# Fitting a minibinder to a PqqD family protein

The site on this PqqD family protein from Sphingomonas sp. posed a mixed chemical problem: greasy and aromatic side chains on a small β-sheet, backbone groups in need of hydrogen-bond partners, and acidic residues around the rim. A 90-residue minibinder met it with two helices, a strand and nearby loops. All structures and binding effects here were computed, not observed.

Target sequence: MQNFETDHGLLIGSITPNPDMLSTELDGDVVLMSAEQGRYYALDAVASSVWRRLDAGLTGEALIADLVADFQGNSEQIRADVLALLRNWLKEGLVRVDA

Starting binder: SLSEEEDKEIAKELLRRIFRFFKKKGRIGFEIPADDLDDDEVYVHLIDIYSDDGEPEIFYEPSGELATLFRQLKKLRKRLIRRRRRRRKQ

Folding the sequences together gives this model.
């Protein structure tokens, strides 16, 4: 039940990087700092690509559509992977959703 | 302020130097303890940040250059938090 509520919000709401995140790059990959939470992350190449697409904000539906078009992979698998990624980023406070 | 922007740029450089030590990405995060706890302690999470798979928190006491980088980052984090809290009061 909670996953349906969270997934719905991620699909229709505008997803943006949390403005409190300090972002930089290491060898082309995104590196992040949350000063408020004292947490620090390094994203791999795929996750870095997703992060950069969120800079101006977009819905989860738009993000999934972009990735499906770009990767030419299984659309249901890409959708599932993206939602799992976004749930974790929301839980970790990397992103916020503006419905 | 120019001082806050300088602090952010220093933080970015410290982050790059620290993460270069670990070499793995997407599976390593770390936490620096709250201000009133042991300054020499860092929690290094060997976790997949794309899923909550329950990897244990690793208590880690860095040494050498890495310890220096963590201490510098901790000081800078505290300064950035204080600046953010002052802005919220305004």
């Amino acid at each position: 039940m909670q996953n349906f509520e969270t997934d719905h919000g991620l699909l229709i709401g505008s997803i943006t990087p949390n403005p409190d995140m300090l972002s930089t790059e290491l060898d082309g990959d995104v590196v992040l700092m949350s000063a408020e939470q004292g947490r620090y992350y390094a994203l791999d190449a795929v996750a870095s690509s997703v992060w950069r697409r969120l800079d101006a904000g977009l819905t989860g539906e738009a993000l999934i559509a972009d990735l499906v078009a770009d990767f030419q992979g299984n659309s249901e698998q890409i959708r599932a992977d993206v939602l799992a990624l976004l749930r974790n980023w929301l839980k970790e406070g990397l992103v916020r959703v503006d419905a | 302020s120019l001082s806050e922007e300088e602090d952010k740029e220093i933080a970015k450089e410290l982050l790059r130097r620290i993460f270069r030590f670990f070499k793995k990405k997407g599976r390593i995060g770390f936490e620096i303890p709250a201000d009133d706890l042991d300054d020499d302690e860092v929690y290094v999470h060997l976790i997949d940040i794309y899923s909550d798979d329950g990897e244990p928190e690793i208590f880690y006491e860095p040494s050498g250059e890495l310890a220096t980088l963590f201490r510098q980052l901790k000081k800078l984090r505290k300064r950035l938090i204080r600046r953010r809290r002052r802005r919220r009061k305004q």

Each trial made one or more swaps in the incumbent, the best design up to that point, and was judged against it.

## Trial 1: K8E, K23R, E31M

With K8E, K23R and E31M, the binder was predicted to bind far better. In the first helix, position 8 still touched target L22, while R23 formed salt bridges to target D27 and D29 that lysine had not. On the strand, position 31 traded a salt bridge with target R39 for hydrophobic contact with target Y41.

The strand also changed register: backbone bonds from binder F30 and I32 to target Y40 and G38 gave way to one from binder G29 to target A42. No swap could take sole credit, and all three entered the incumbent.

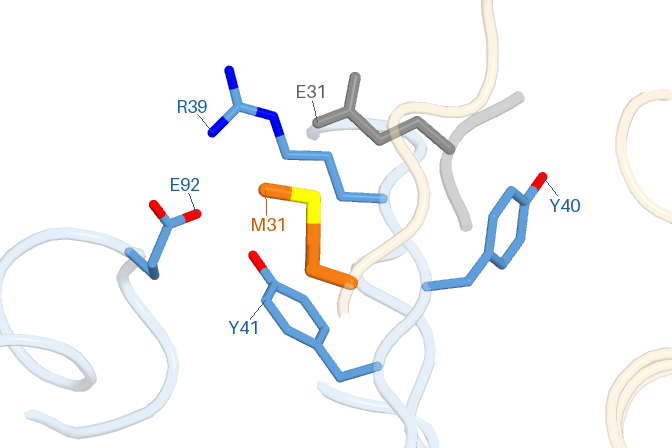
E31M near target R39, Y40, Y41 and E92, with the old binder overlaid on the new pose, the old side chain gray, the new one orange and target residues blue. Only one of the repeated predictions is pictured each time, with dashes for its possible hydrogen bonds; some don't hold up in repeat predictions, and the text doesn't count them.

## Trial 2: R23N, P33S, I81K

The model suggested that R23N, P33S and I81K hindered recognition. Short, neutral N23 lost the salt bridges to target D27 and D29, and S33 gave up proline's faint contact with target G38 and R39. In the second helix, K81 kept target E36 but lost A35. The missing charge pairs were a plausible cause, though not an isolated one, and the incumbent stayed.

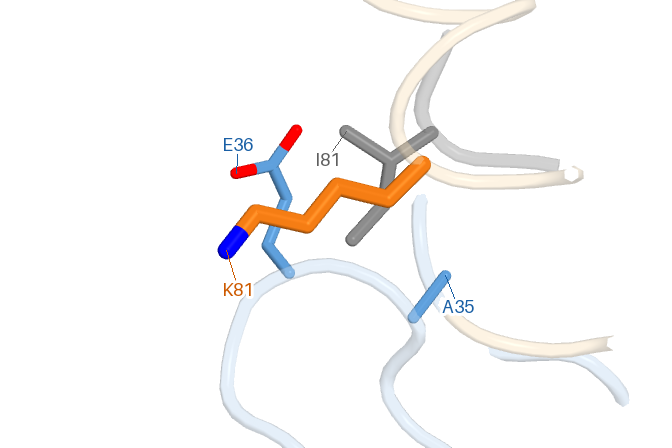
I81K beside target A35 and E36.

## Trial 3: R16K, R20E, A34P

Predicted affinity fell sharply with R16K, R20E and A34P. K16 touched target T24 without arginine's hydrogen bond, and E20 only grazed target L26. Binder A34, just past the strand, had made a backbone bond to target G38 and touched Y40; proline, which has no amide hydrogen to donate, did neither. Any of these losses could have contributed, and the set was dropped.

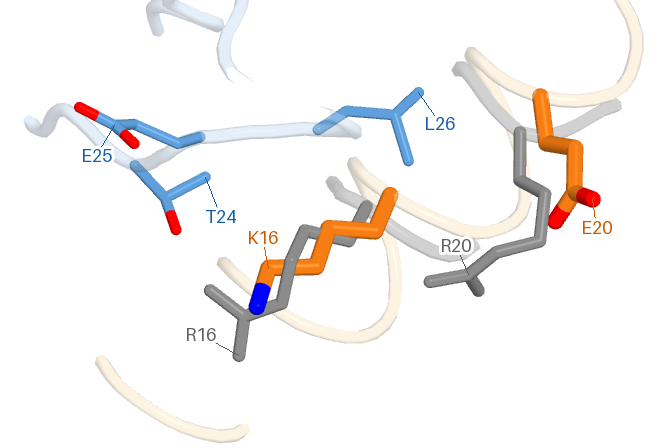
R16K and R20E alongside target T24, E25 and L26.

## Trial 4: F30A

F30A, in the binder's strand, disfavored binding in the model. Phenylalanine had lain against target A42 and bonded to its backbone, whereas alanine touched target Y41 instead. Since alanine can make the same backbone bonds, a larger side chain probably helped seat the strand. F30 was kept.

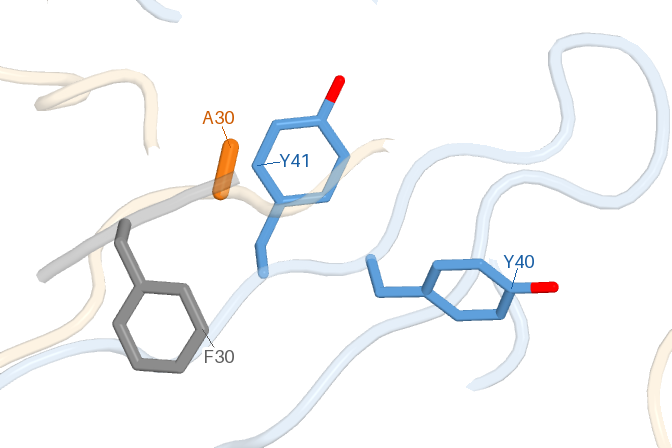
F30A near target Y40 and Y41, with the old binder overlaid on the new pose.

## Trial 5: F19L, I32V, I49N

With F19L, I32V and I49N, the modelled binder held on much less tightly. The F19 ring had spanned target V31, Y40, Y41 and A42; leucine reached only L26 and V31. V32 lost the backbone bond to target Y40, and loop residue N49 exchanged target L43 and N88 for A47. Each swap removed hydrophobic bulk, which likely loosened the fit, and none was retained.

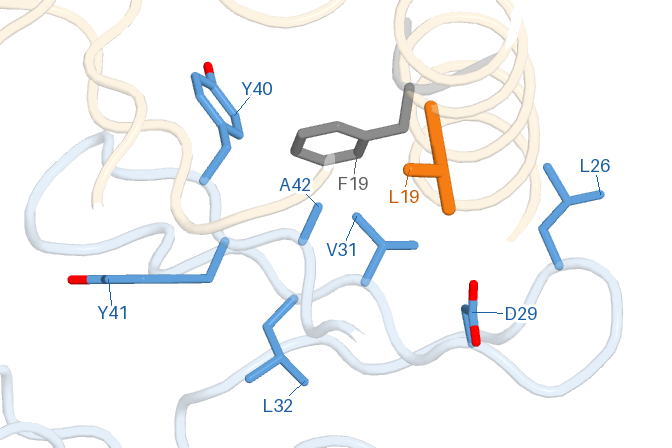
F19L among target L26, V31, Y40, Y41 and A42.

## Trial 6: R16V, F30I, I81L

Together, R16V, F30I and I81L were predicted to improve binding. V16 only brushed target T24, E25 and L26, so arginine's hydrogen bond to T24 was apparently dispensable. I30, a β-branched residue suited to strands, kept the backbone bond to target A42, and L81 kept target A35 and E36. Binder R84 lost its salt bridge to target D20. The contacts did not explain the gain, but this became the incumbent.

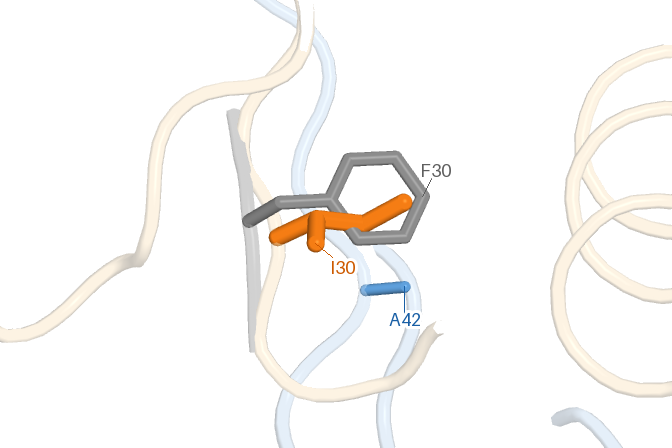
F30I next to target A42.

## Trial 7: F21L

Our model suggested that F21L greatly impaired recognition. Neither side chain at this first-helix position had a stable target contact. Yet binder L15 lost target V31, I30 its bond to target A42, and M31 its contact with target Y41, although the R84 salt bridge returned. The ring may have braced the binder's own fold, and it stayed.

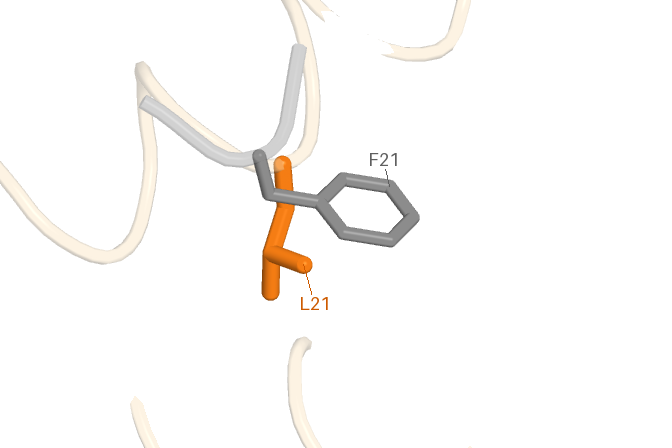
F21L, with no target residue near enough to draw.

## Trial 8: K12S, R23M, I32Y

K12S, R23M and I32Y sent computed affinity steeply down. S12 kept target T24 but no longer reached L22, and M23 could not pair with target D29. Y32 touched target R39, while the backbone bond to target Y40 passed to binder M31 and I30 lost target A42. The strand had apparently slipped as the helix lost contacts, and the set was discarded.

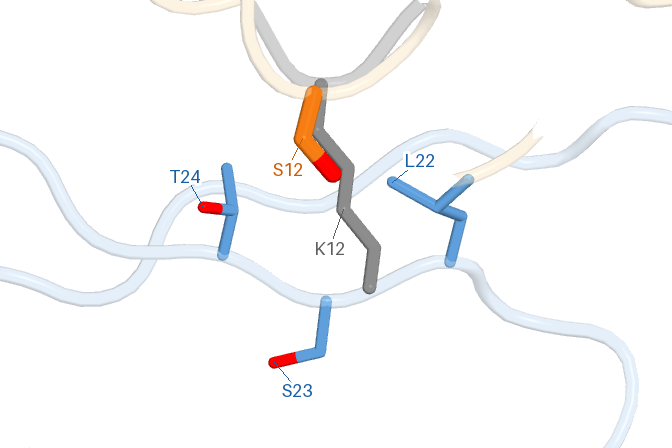
K12S beside target L22, S23 and T24.

## Trial 9: M31I

M31I had an essentially neutral influence on predicted binding. Isoleucine lay against target R39 and Y41 just as methionine had, suggesting that either hydrophobic shape could cover the arginine's stem and the tyrosine ring. The incumbent kept M31.

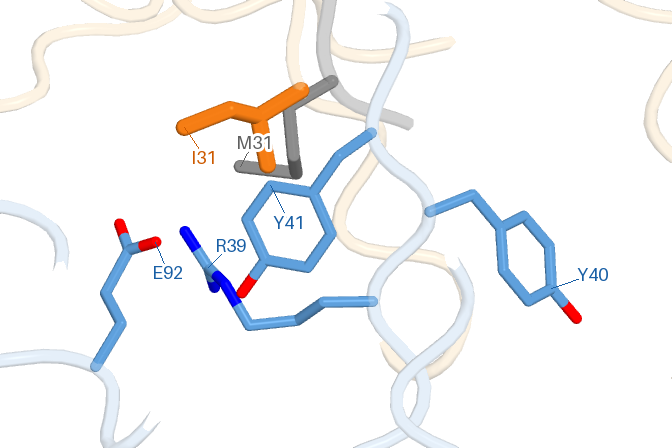
M31I near target R39, Y40, Y41 and E92.

## Trial 10: R27Y

With R27Y, the binder appeared in the model to bind more tightly. This position, in the loop before the strand, made no lasting target contact as either residue, so the contacts offered no explanation. Tyrosine might have steadied the loop, but that was conjecture. Y27 joined the incumbent.

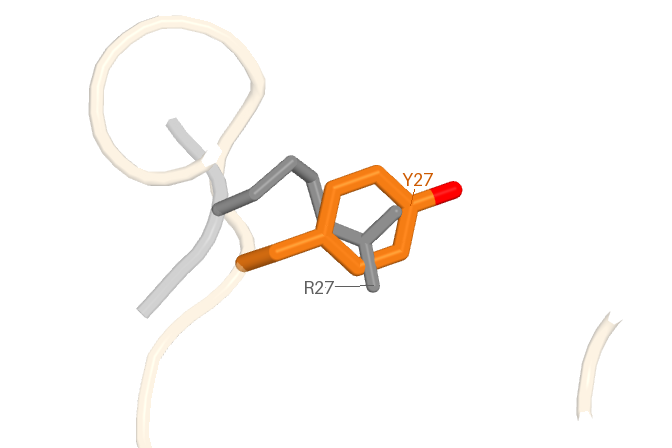
R27Y, with no target residue near enough to draw.

## Trial 11: M31E, D35E, F59E

The binder carrying M31E, D35E and F59E was expected to bind far worse. E31 regained the salt bridge to target R39 but lost Y41, and E35 lost the backbone bond to target G38. The strand reverted to its starting register, with binder I30 and I32 bonded to target Y40 and G38. As this mirrored trial 1, glutamate at 31 may have favored that alignment. However, F59E, away from the interface, could also have unsettled the fold. The incumbent stood.

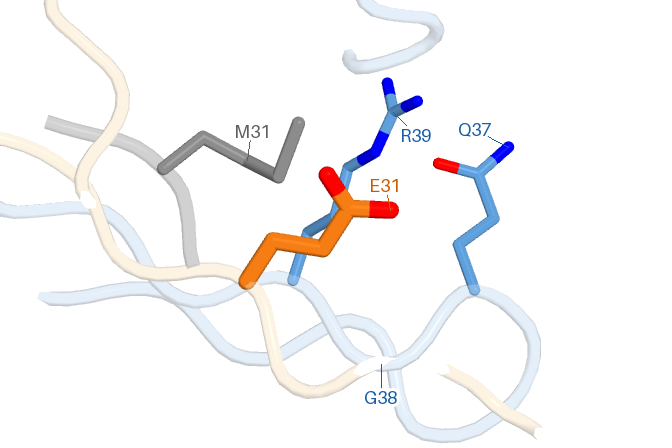
M31E near target Q37, G38 and R39, with the old binder overlaid on the new pose.

## Trial 12: F19L, R20K, L80F

The model indicated that F19L, R20K and L80F severely hindered recognition. It could not place the binder reliably, so new contacts could not be read. Previously, F19 had covered the target's V31 and Y40 patch, R20 had rested on target L26, and L80 had grazed target M33. F19L had now appeared in two large declines, though never alone. These swaps were dropped.

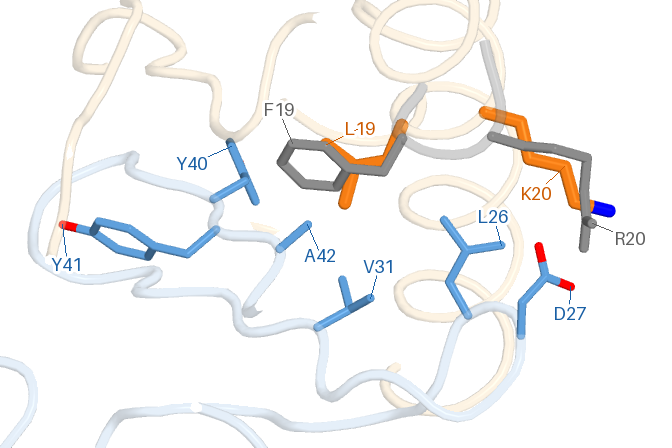
F19L and R20K near target L26, V31, Y40, Y41 and A42.

## Trial 13: L15F

Predicted affinity dropped steeply with L15F. Leucine in the first helix had nestled against target V31, M33 and Y40. Phenylalanine kept V31 and M33 and added T24 and L32, but lost Y40. Binder K12 also left target L22, and S51 lost its bond to target N88. The ring was probably too bulky to let the helix settle, and L15 remained.

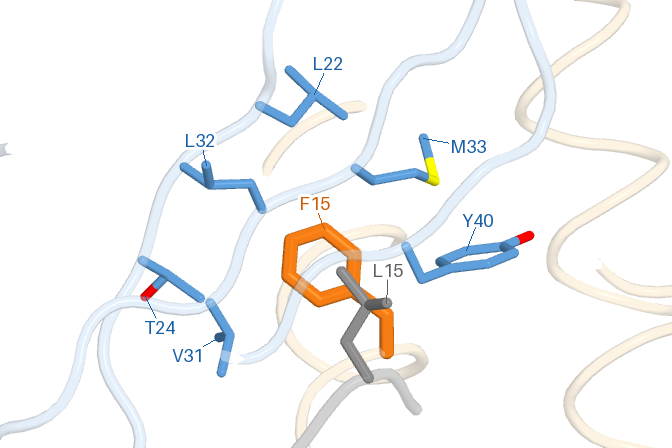
L15F among target T24, V31, L32, M33 and Y40.

## Trial 14: G29A, A34Q, K74Q

G29A, A34Q and K74Q strongly disfavored modelled binding. A29 touched target Y41 but lost glycine's backbone bond to A42, and binder I30 lost its A42 bond too. Q34 gave up the bond to target G38 and the contact with Y40. Position 74, in the second helix, skimmed target Y40 either way. Larger side chains may have crowded both ends of the strand pairing, and the incumbent was unchanged.

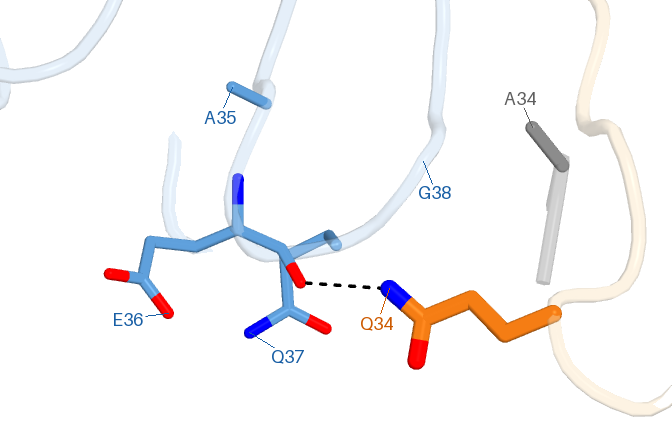
A34Q near target A35, E36, Q37 and G38, with the old binder overlaid on the new pose.

## Trial 15: R23M

With R23M alone, the binder was predicted to bind less tightly. Methionine preserved the contact with target L26 but lost the salt bridge to D29. Despite small contact changes elsewhere, this pointed to a benefit from arginine's charge, consistent with trials 2 and 8. R23 stayed.

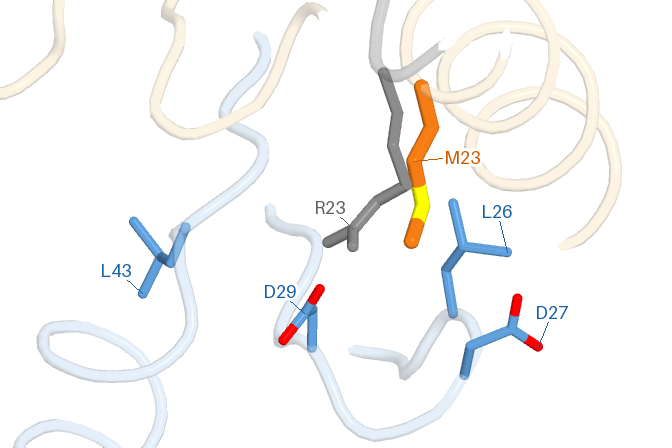
R23M near target L26, D27, D29 and L43.

## Trial 16: K12T, G29L, L73D

With K12T, G29L and L73D, the binder was expected to bind much worse, and no trustworthy pose emerged. K12 had lain across target L22 and T24, G29 had bonded to target A42, and L73 had covered target M33 and Y40. A carboxylate against that greasy patch, or bulk in place of glycine, could each have been costly. None was carried forward.

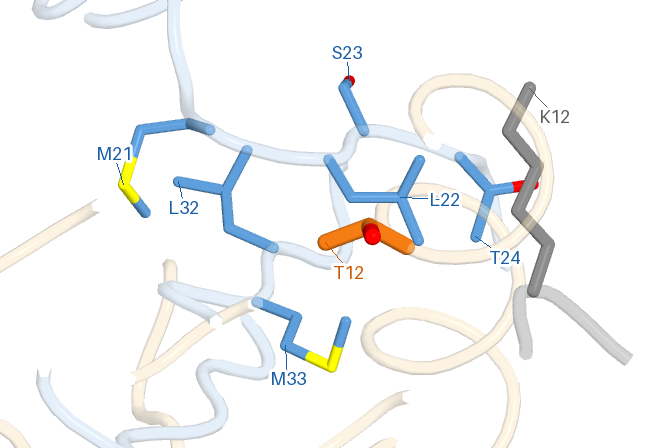
K12T near target L22, S23 and T24, with the variant overlaid on the earlier design's pose.

## The resulting design

The best design came from trial 10 and carried K8E, R16V, K23R, R27Y, F30I, E31M and I81L. It was predicted to bind far better than the start, with a confidently modelled interface.

Final binder: SLSEEEDEEIAKELLVRIFRFFRKKGYIGIMIPADDLDDDEVYVHLIDIYSDDGEPEIFYEPSGELATLFRQLKKLRKRLLRRRRRRRKQ

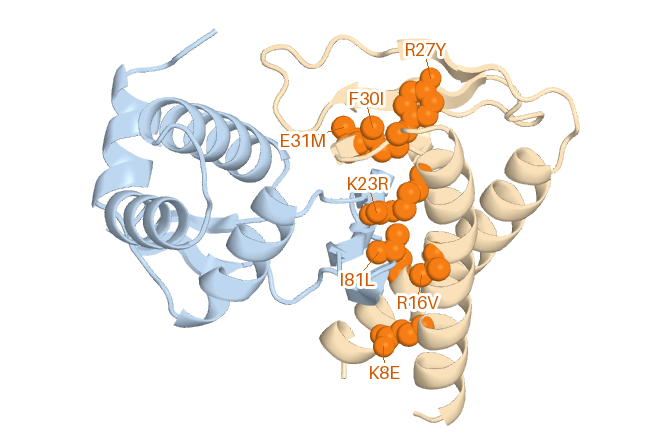
The final complex, target pale blue and binder pale orange, with side chains that differ from the start as orange spheres.

## What this target wants

The predictions favored a binder strand paired with the target's sheet: G29 and I30 with target A42, I32 with target Y40, and A34 and D35 with target G38. They preferred a sizeable hydrophobe at binder position 30, and methionine or isoleucine at 31, over target R39 and Y41. Small residues at 29 and 34 looked safest, though these were never tested singly.

Binder L15, F19, F70 and L73 covered the patch formed by target V31, M33 and Y40, with leucine preferred at 15 and probably an aromatic ring at 19. At the rim, the model favored binder R23 facing target D29. Away from the interface, it preferred binder F21 and Y27.

The changes to avoid, by these predictions, were extra bulk at binder position 15, smaller side chains in place of F21 or I30, loss of charge at 23 and, more tentatively, acids at 31 or 73.